Swapping side chains on a nanobody against a winged helix-turn-helix protein

The target is a winged helix-turn-helix domain-containing protein from Burkholderiaceae.

Target sequence: MTQTQVLLKHLRKAGSITQREALLDHGVQSLTRRITELRDAGFNIHSSMRAHPVTGQRYCRYILGTPEKL

Starting nanobody, numbered sequentially along its chain: EVQLVESGGGLVQTGGSLRLSCTASGSISRVGGMGWYRQVPGTQYELVAGIASSGVAVYEDSVKGRFTISRDNAKNTLYLQMNSLKPEDTGMYYCAGRDILYRLLSWGQGTQVTVSS

Modelled complex:
């Protein structure tokens, strides 16, 4: 199973993912590249920029959206 | 304008195979990733399989291991090899193409796949 397919499975179960979750749960180092592949393949994925409430560090949460209507 | 034409659908028995084709023409340089969608009567469209411009393929769980998406850039043709077909795979199959911003550029008229018991 490719890293991109693993992340799709995660997104279907959890609805979203961050780089930290991708690394810790799946060993995926480049979440942004995998998200680009998913978007290019036709999956509707939104970026939500967040800030850690304690550290203030900015990060992106990627959220699986509804299927695109034809 | 990009035009997409699907073909290869038909009637097949459970366990059978079909190969769908989608040929792109027109302003094809704008096309990045491509994918196959299906609509089972009474349901919304679902993305069955997609292929990124990089060549990375991604599949819906229900077809993974049975379907294979591939692309022949020399022929501007997208394929879907469908093996071990089941009645629940019955539906109208559409090919769609996207630009580099992932916006839907075009989709075809569809090809009917019917899988009998």
């Amino acid at each position: 199973m490719t890293q991109t397919q693993v992340l799709l499975k995660h997104l279907r179960k959890a609805g979203s993912i961050t780089q930290r979750e991708a690394l810790l749960d799946h060993g995926v180092q480049s979440l942004t590249r995998r998200i680009t592949e998913l978007r290019d393949a036709g999956f509707n994925i939104h970026s939500s920029m967040r800030a850690h409430p304690v550290t203030g560090q900015r990060y992106c949460r990627y959220i699986l959206g509804t299927p695109e209507k034809l | 304008e990009v035009q997409l034409v699907e073909s290869g659908g038909g009637l097949v028995q459970t366990g059978g195979s079909l190969r769908l084709s989608c040929t792109a023409s027109g302003s094809i340089s704008r096309v990045g990733g491509m994918g196959w969608y299906r609509q089972v009567p009474g349901t919304q469209y679902e993305l069955v399989a997609g292929i990124a411009s990089s060549g990375v393929a991604v599949y819906e769980d229900s077809v993974k291991g049975r379907f294979t998406i591939s692309r022949d850039n020399a022929k501007n043709t997208l394929y879907l090899q469908m093996n071990s077909l089941k009645p629940e795979d019955t539906g109208m199959y559409y090919c769609a193409g996207r630009d580099i911003l992932y916006r839907l550029l075009s989709w075809g008229q569809g090809t009917q796949v019917t899988v009998s018991s």

All structures and binding outcomes here are computed predictions, not measurements.

Round 1: what does V56I do in the nanobody's CDR2?

Result: The swap is predicted to impair binding. Valine lies against the target's helical residues T4 and E37, and isoleucine reaches the same partners. The contacts don't explain the loss, so the starting design remains the current lead.

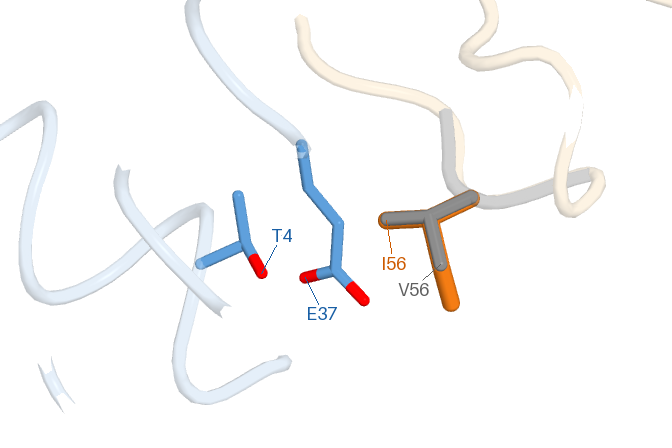
V56I beside the target's T4 and E37, with the old side chain gray, the new one orange and target residues blue. These views use one predicted model apiece and draw its polar contacts as dashes; the description keeps to bonds found in a majority of the models.

Round 2: how does Y102G fare in CDR3?

Result: It is expected to reduce affinity. The tyrosine rests against the target's R39 and D40, and with glycine the complex can't be modelled reliably. Removing the side chain probably leaves that helix surface uncovered.

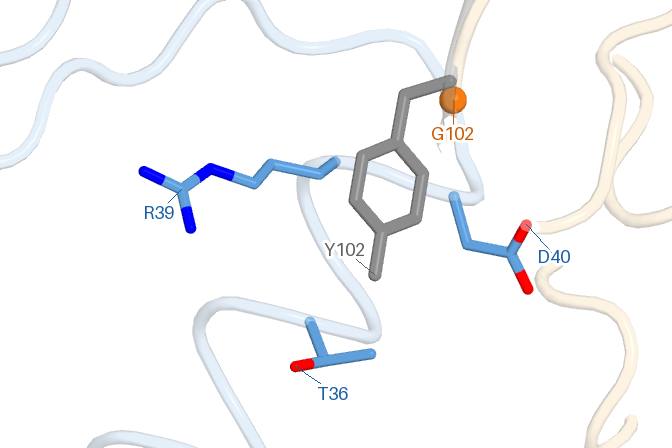
Y102G with the target's T36, R39 and D40.

Round 3: what about Y102I at the same spot?

Result: This is computed to be strongly unfavorable, and no dependable binding arrangement emerges. Isoleucine is hydrophobic but branched, so it may be a poor substitute for a flat ring lying along the target's R39 and D40.

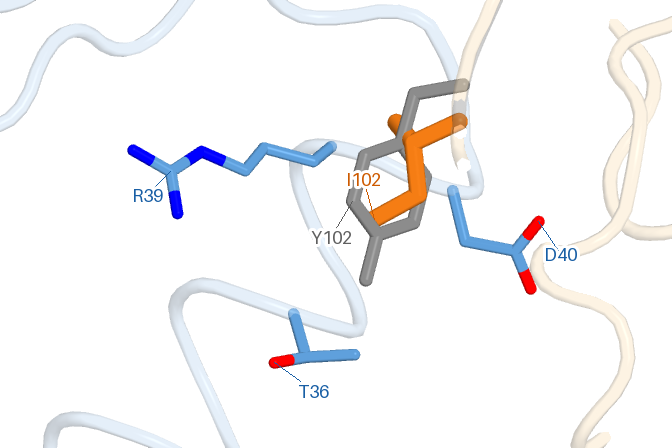
Y102I near T36, R39 and D40 of the target.

Round 4: what happens with I51L/Y102K?

Result: The pair is predicted to diminish binding. In CDR2, I51 only grazes the target's D40 and A41, while Y102 covers R39 and D40. Lysine could in principle pair with D40, but it also brings positive charge near R39. The variant's placement is uncertain, and neither swap can be singled out.

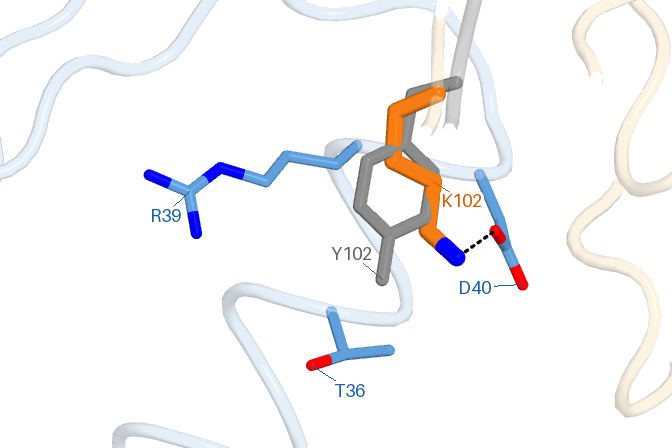
Y102K shown with the target's T36, R39 and D40.

Round 5: how does CDR3 respond to R98H/Y102N?

Result: Affinity is expected to fall sharply. R98 lies against the target's G42, hydrogen bonds to its backbone and forms a salt bridge with E68. Histidine is shorter and mostly uncharged, and asparagine removes the ring at 102. Either could contribute, and the new complex is too uncertain to inspect.

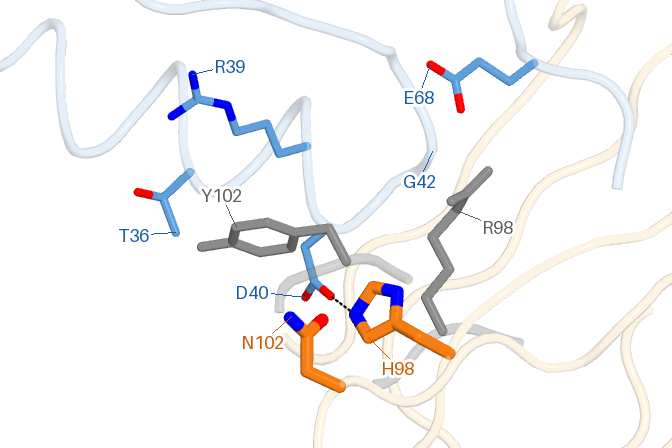
R98H and Y102N with the target's T36, R39, D40, G42 and E68.

Round 6: where does V58T/Y102E leave the design?

Result: It is far inferior by the score, with no trustworthy docking. V58, in CDR2, sits in a hydrophobic patch made of the target's L8, L38, A41 and F43. Threonine would put a hydroxyl into that patch, while glutamate at 102 would put negative charge beside the target's D40. Both are plausible costs.

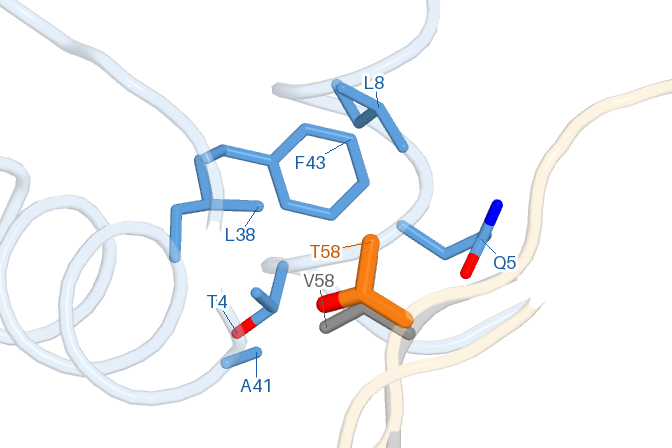
V58T laid onto the earlier design's pose, with the target's T4, Q5, L8, L38, A41 and F43.

Round 7: what is the effect of A52G in CDR2?

Result: The swap is predicted to impair binding. Alanine nestles against the target's E37 and D40, whereas glycine only brushes D40. Nearby, the nanobody's S53 loses a hydrogen bond to D40, V56 loses contact with T4, and V58 with L8. That small methyl group appears to help seat the whole loop.

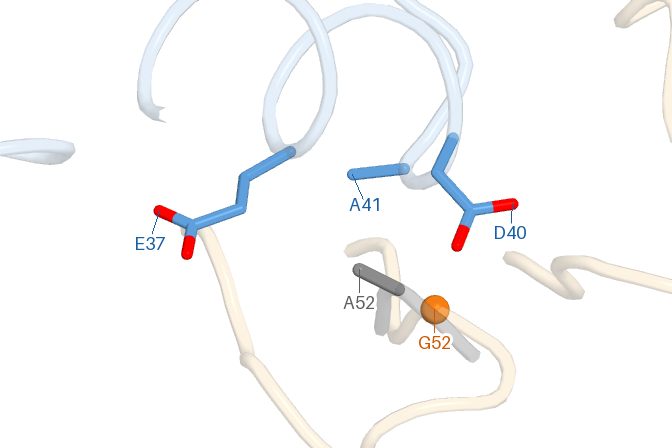
A52G beside the target's E37, D40 and A41.

Round 8: what does G32N do in CDR1?

Result: It is expected to enhance affinity. Glycine makes only glancing contact with the target's D40, while asparagine forms a hydrogen bond to it. An amide is a good donor for a carboxylate, which likely explains the gain. G32N is carried forward in the current lead.

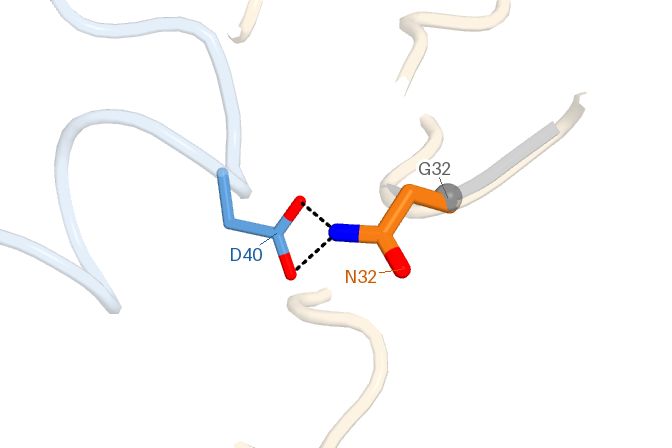
G32N and the target's D40.

Round 9: how does Y59F/R98Y compare with the current lead?

Result: The combination is computed to be highly unfavorable and can't be placed with confidence. Y59, in CDR2, hydrogen bonds to the target's Q5 through its backbone, which phenylalanine could also do. Tyrosine at 98 gives up the charge that pairs with the target's E68. That makes R98Y the likelier culprit, though it isn't tested alone.

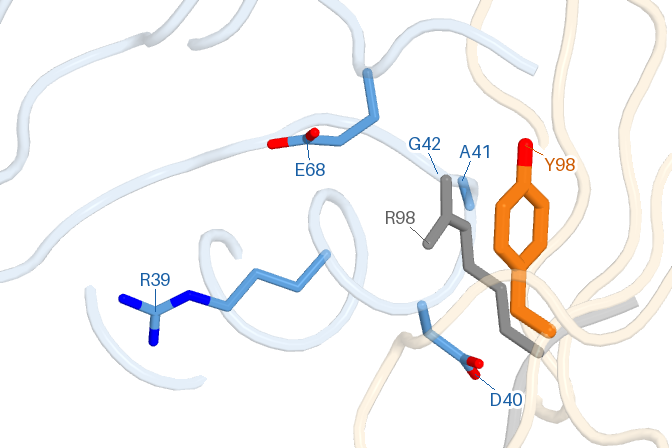
R98Y with the target's R39, D40, A41, G42 and E68.

Round 10: what comes of G50Y in CDR2?

Result: Binding is predicted to diminish greatly. G50 makes faint contact with the target's A41, and the tyrosine variant yields no reliable complex. Glycine may sit where the two proteins come too close to admit a large side chain.

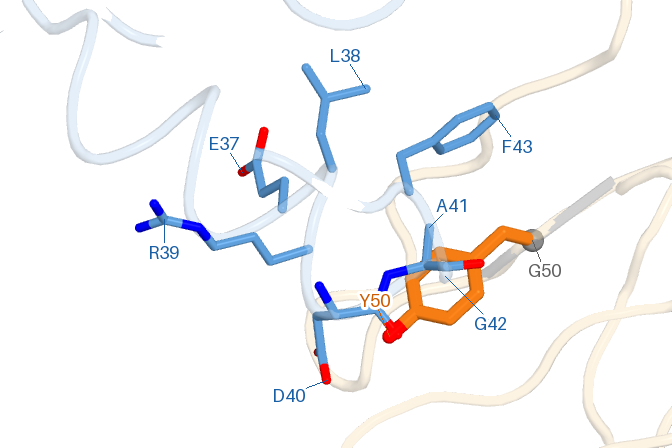
G50Y laid onto the earlier design's pose, facing target residues E37 through F43.

Round 11: and A52I/A57V, both in CDR2?

Result: Together they are expected to reduce affinity markedly, leaving the binding mode unresolved. A52 fits against the target's E37 and D40, while A57 just skims Q5. Read alongside round 7, this suggests position 52 has room for a methyl and little more, although A57V may share the blame.

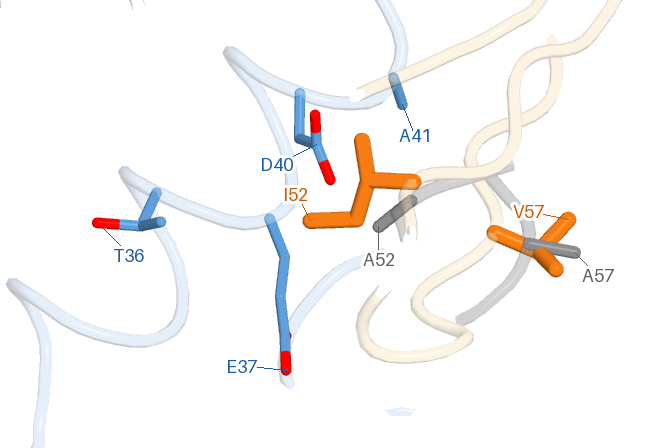
A52I and A57V laid onto the earlier design's pose, with the target's T36, E37, D40 and A41.

Round 12: how does G50K fare?

Result: It is predicted to impair binding severely, again with no dependable placement. Lysine is flexible and the target's acidic E37 and D40 are nearby, yet it does no more to preserve the complex than tyrosine does. Lack of space beside the target's A41 would explain both outcomes.

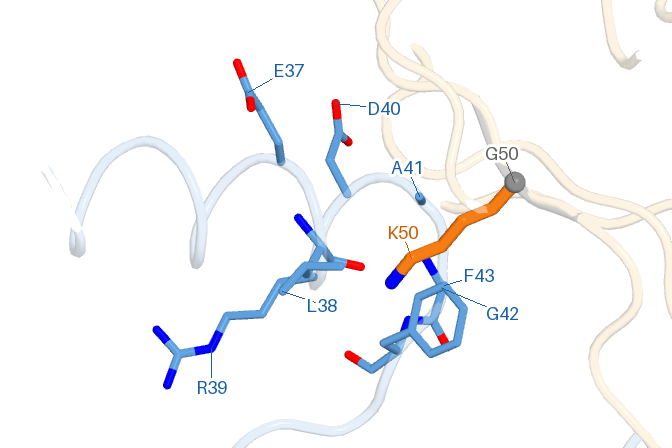
G50K laid onto the earlier design's pose, alongside target residues E37 through F43.

Round 13: what does S54N/V58F do to CDR2?

Result: This variant is much inferior by the score. Serine at 54 hardly meets the target's E37 and D40, while asparagine hydrogen bonds to E37. Phenylalanine at 58 keeps valine's hydrophobic partners and adds the target's T4 and Q5, and the nanobody's Y102 gains a hydrogen bond to T36. However, A52 loses contact with E37, and V56 with both T4 and E37. The larger ring may be prying the loop away, so new contacts need not mean a better fit.

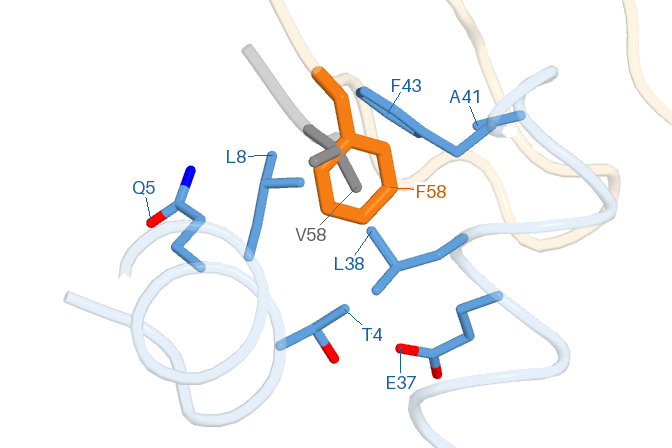
V58F among the target's T4, Q5, L8, E37, L38, A41 and F43.

Round 14: what happens with G50M/V56Y?

Result: The pair is computed to be very unfavorable, and its position on the target is unclear. Both swaps add bulk to CDR2, one beside the target's A41 and the other against T4 and E37. Crowding would fit the earlier swaps at both positions, but their shares can't be separated.

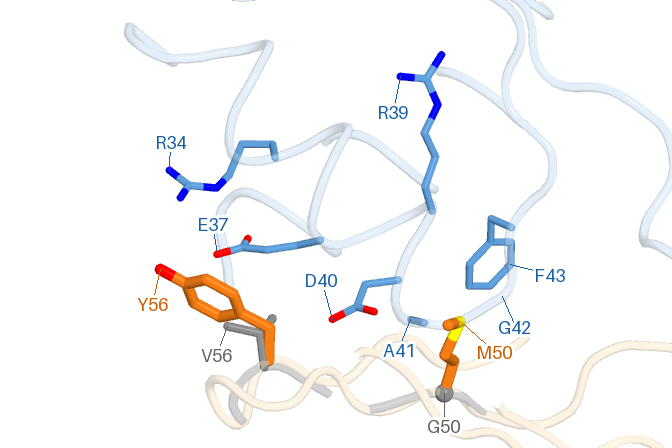
G50M and V56Y laid onto the earlier design's pose, with the target's R34, E37, R39, D40, A41, G42 and F43.

Round 15: how does N32K/L104Q turn out?

Result: A large drop in affinity is expected, with no credible complex to examine. Lysine replaces the CDR1 asparagine that hydrogen bonds to the target's D40. In CDR3, polar glutamine replaces a leucine that lies against the target's L70. Either a poorer reach to D40 or a weaker hydrophobic contact could be responsible.

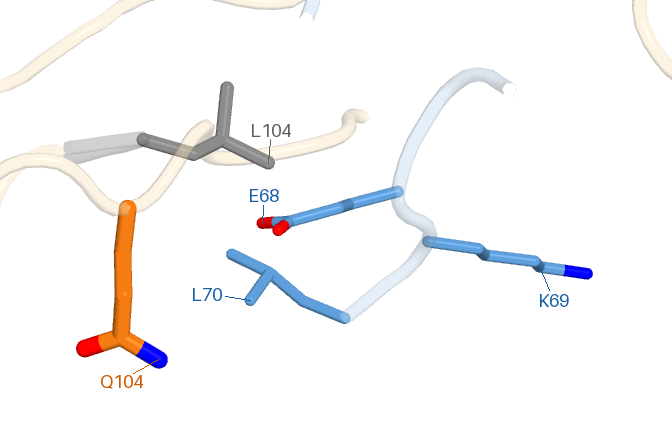
L104Q near the target's E68, K69 and L70.

Round 16: what is the effect of S54N/Y102H?

Result: The pair is predicted to boost binding, and both swaps are carried forward. Where serine only skims the target, N54 rests against E37 and hydrogen bonds to it. H102 keeps tyrosine's contact with the target's R39 and D40 and adds a hydrogen bond to D40. Histidine is the only replacement tried here that retains an aromatic ring, which may be why it is tolerated. Neither swap is tested alone, so the credit is joint, but the result points toward V58F as the problem in round 13.

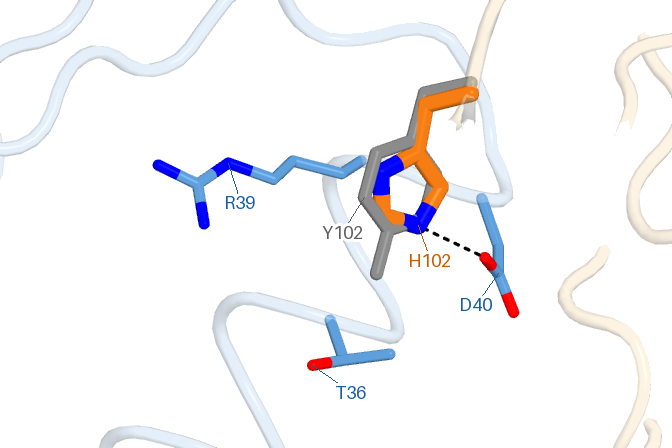
Y102H with the target's T36, R39 and D40.

The best design overall is G32N/S54N/Y102H. It is predicted to bind far better than the starting nanobody, and its modelled interface carries moderate confidence.

Final sequence: EVQLVESGGGLVQTGGSLRLSCTASGSISRVNGMGWYRQVPGTQYELVAGIASNGVAVYEDSVKGRFTISRDNAKNTLYLQMNSLKPEDTGMYYCAGRDILHRLLSWGQGTQVTVSS

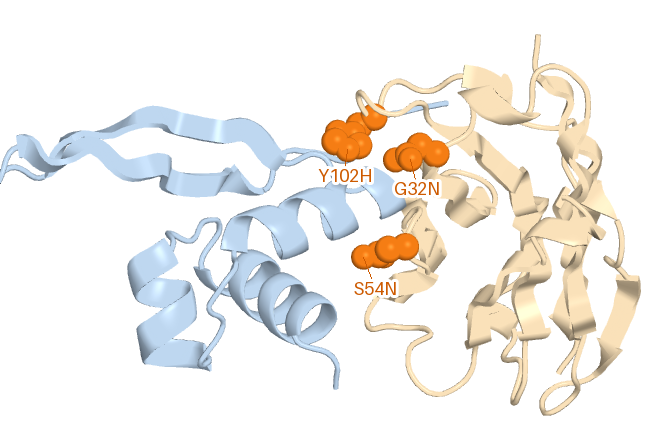
The whole final complex, with the target pale blue, the nanobody pale orange and side chains that differ from the start as orange spheres.

So what does this target want from a binder? Above all, the predictions favor compact hydrogen bond donors around its acidic helix residues, E37 and D40. The nanobody's N32, S53 and H102 converge on D40, while N54 serves E37. Position 102 seems to need a flat ring over the target's R39 and D40, ideally one that can also donate a hydrogen bond.

In CDR2, the predictions favor small side chains and a close fit: glycine at 50, alanine at 52, valine at 56, and valine at 58 in the target's hydrophobic patch of L8, L38, A41 and F43. Farther out, they support keeping R98 for its salt bridge to the target's E68 and leucine at 104 against L70, though that evidence comes only from paired swaps. The framework's Y37, Y45, Y94 and L47 add hydrophobic contacts and its E60 pairs with the target's R12, but none of these is varied.

The changes to avoid, on these predictions, are extra bulk at 50, 52, 56 or 58, stripping the methyl from 52, and giving up the ring at 102 or the positive charge at 98.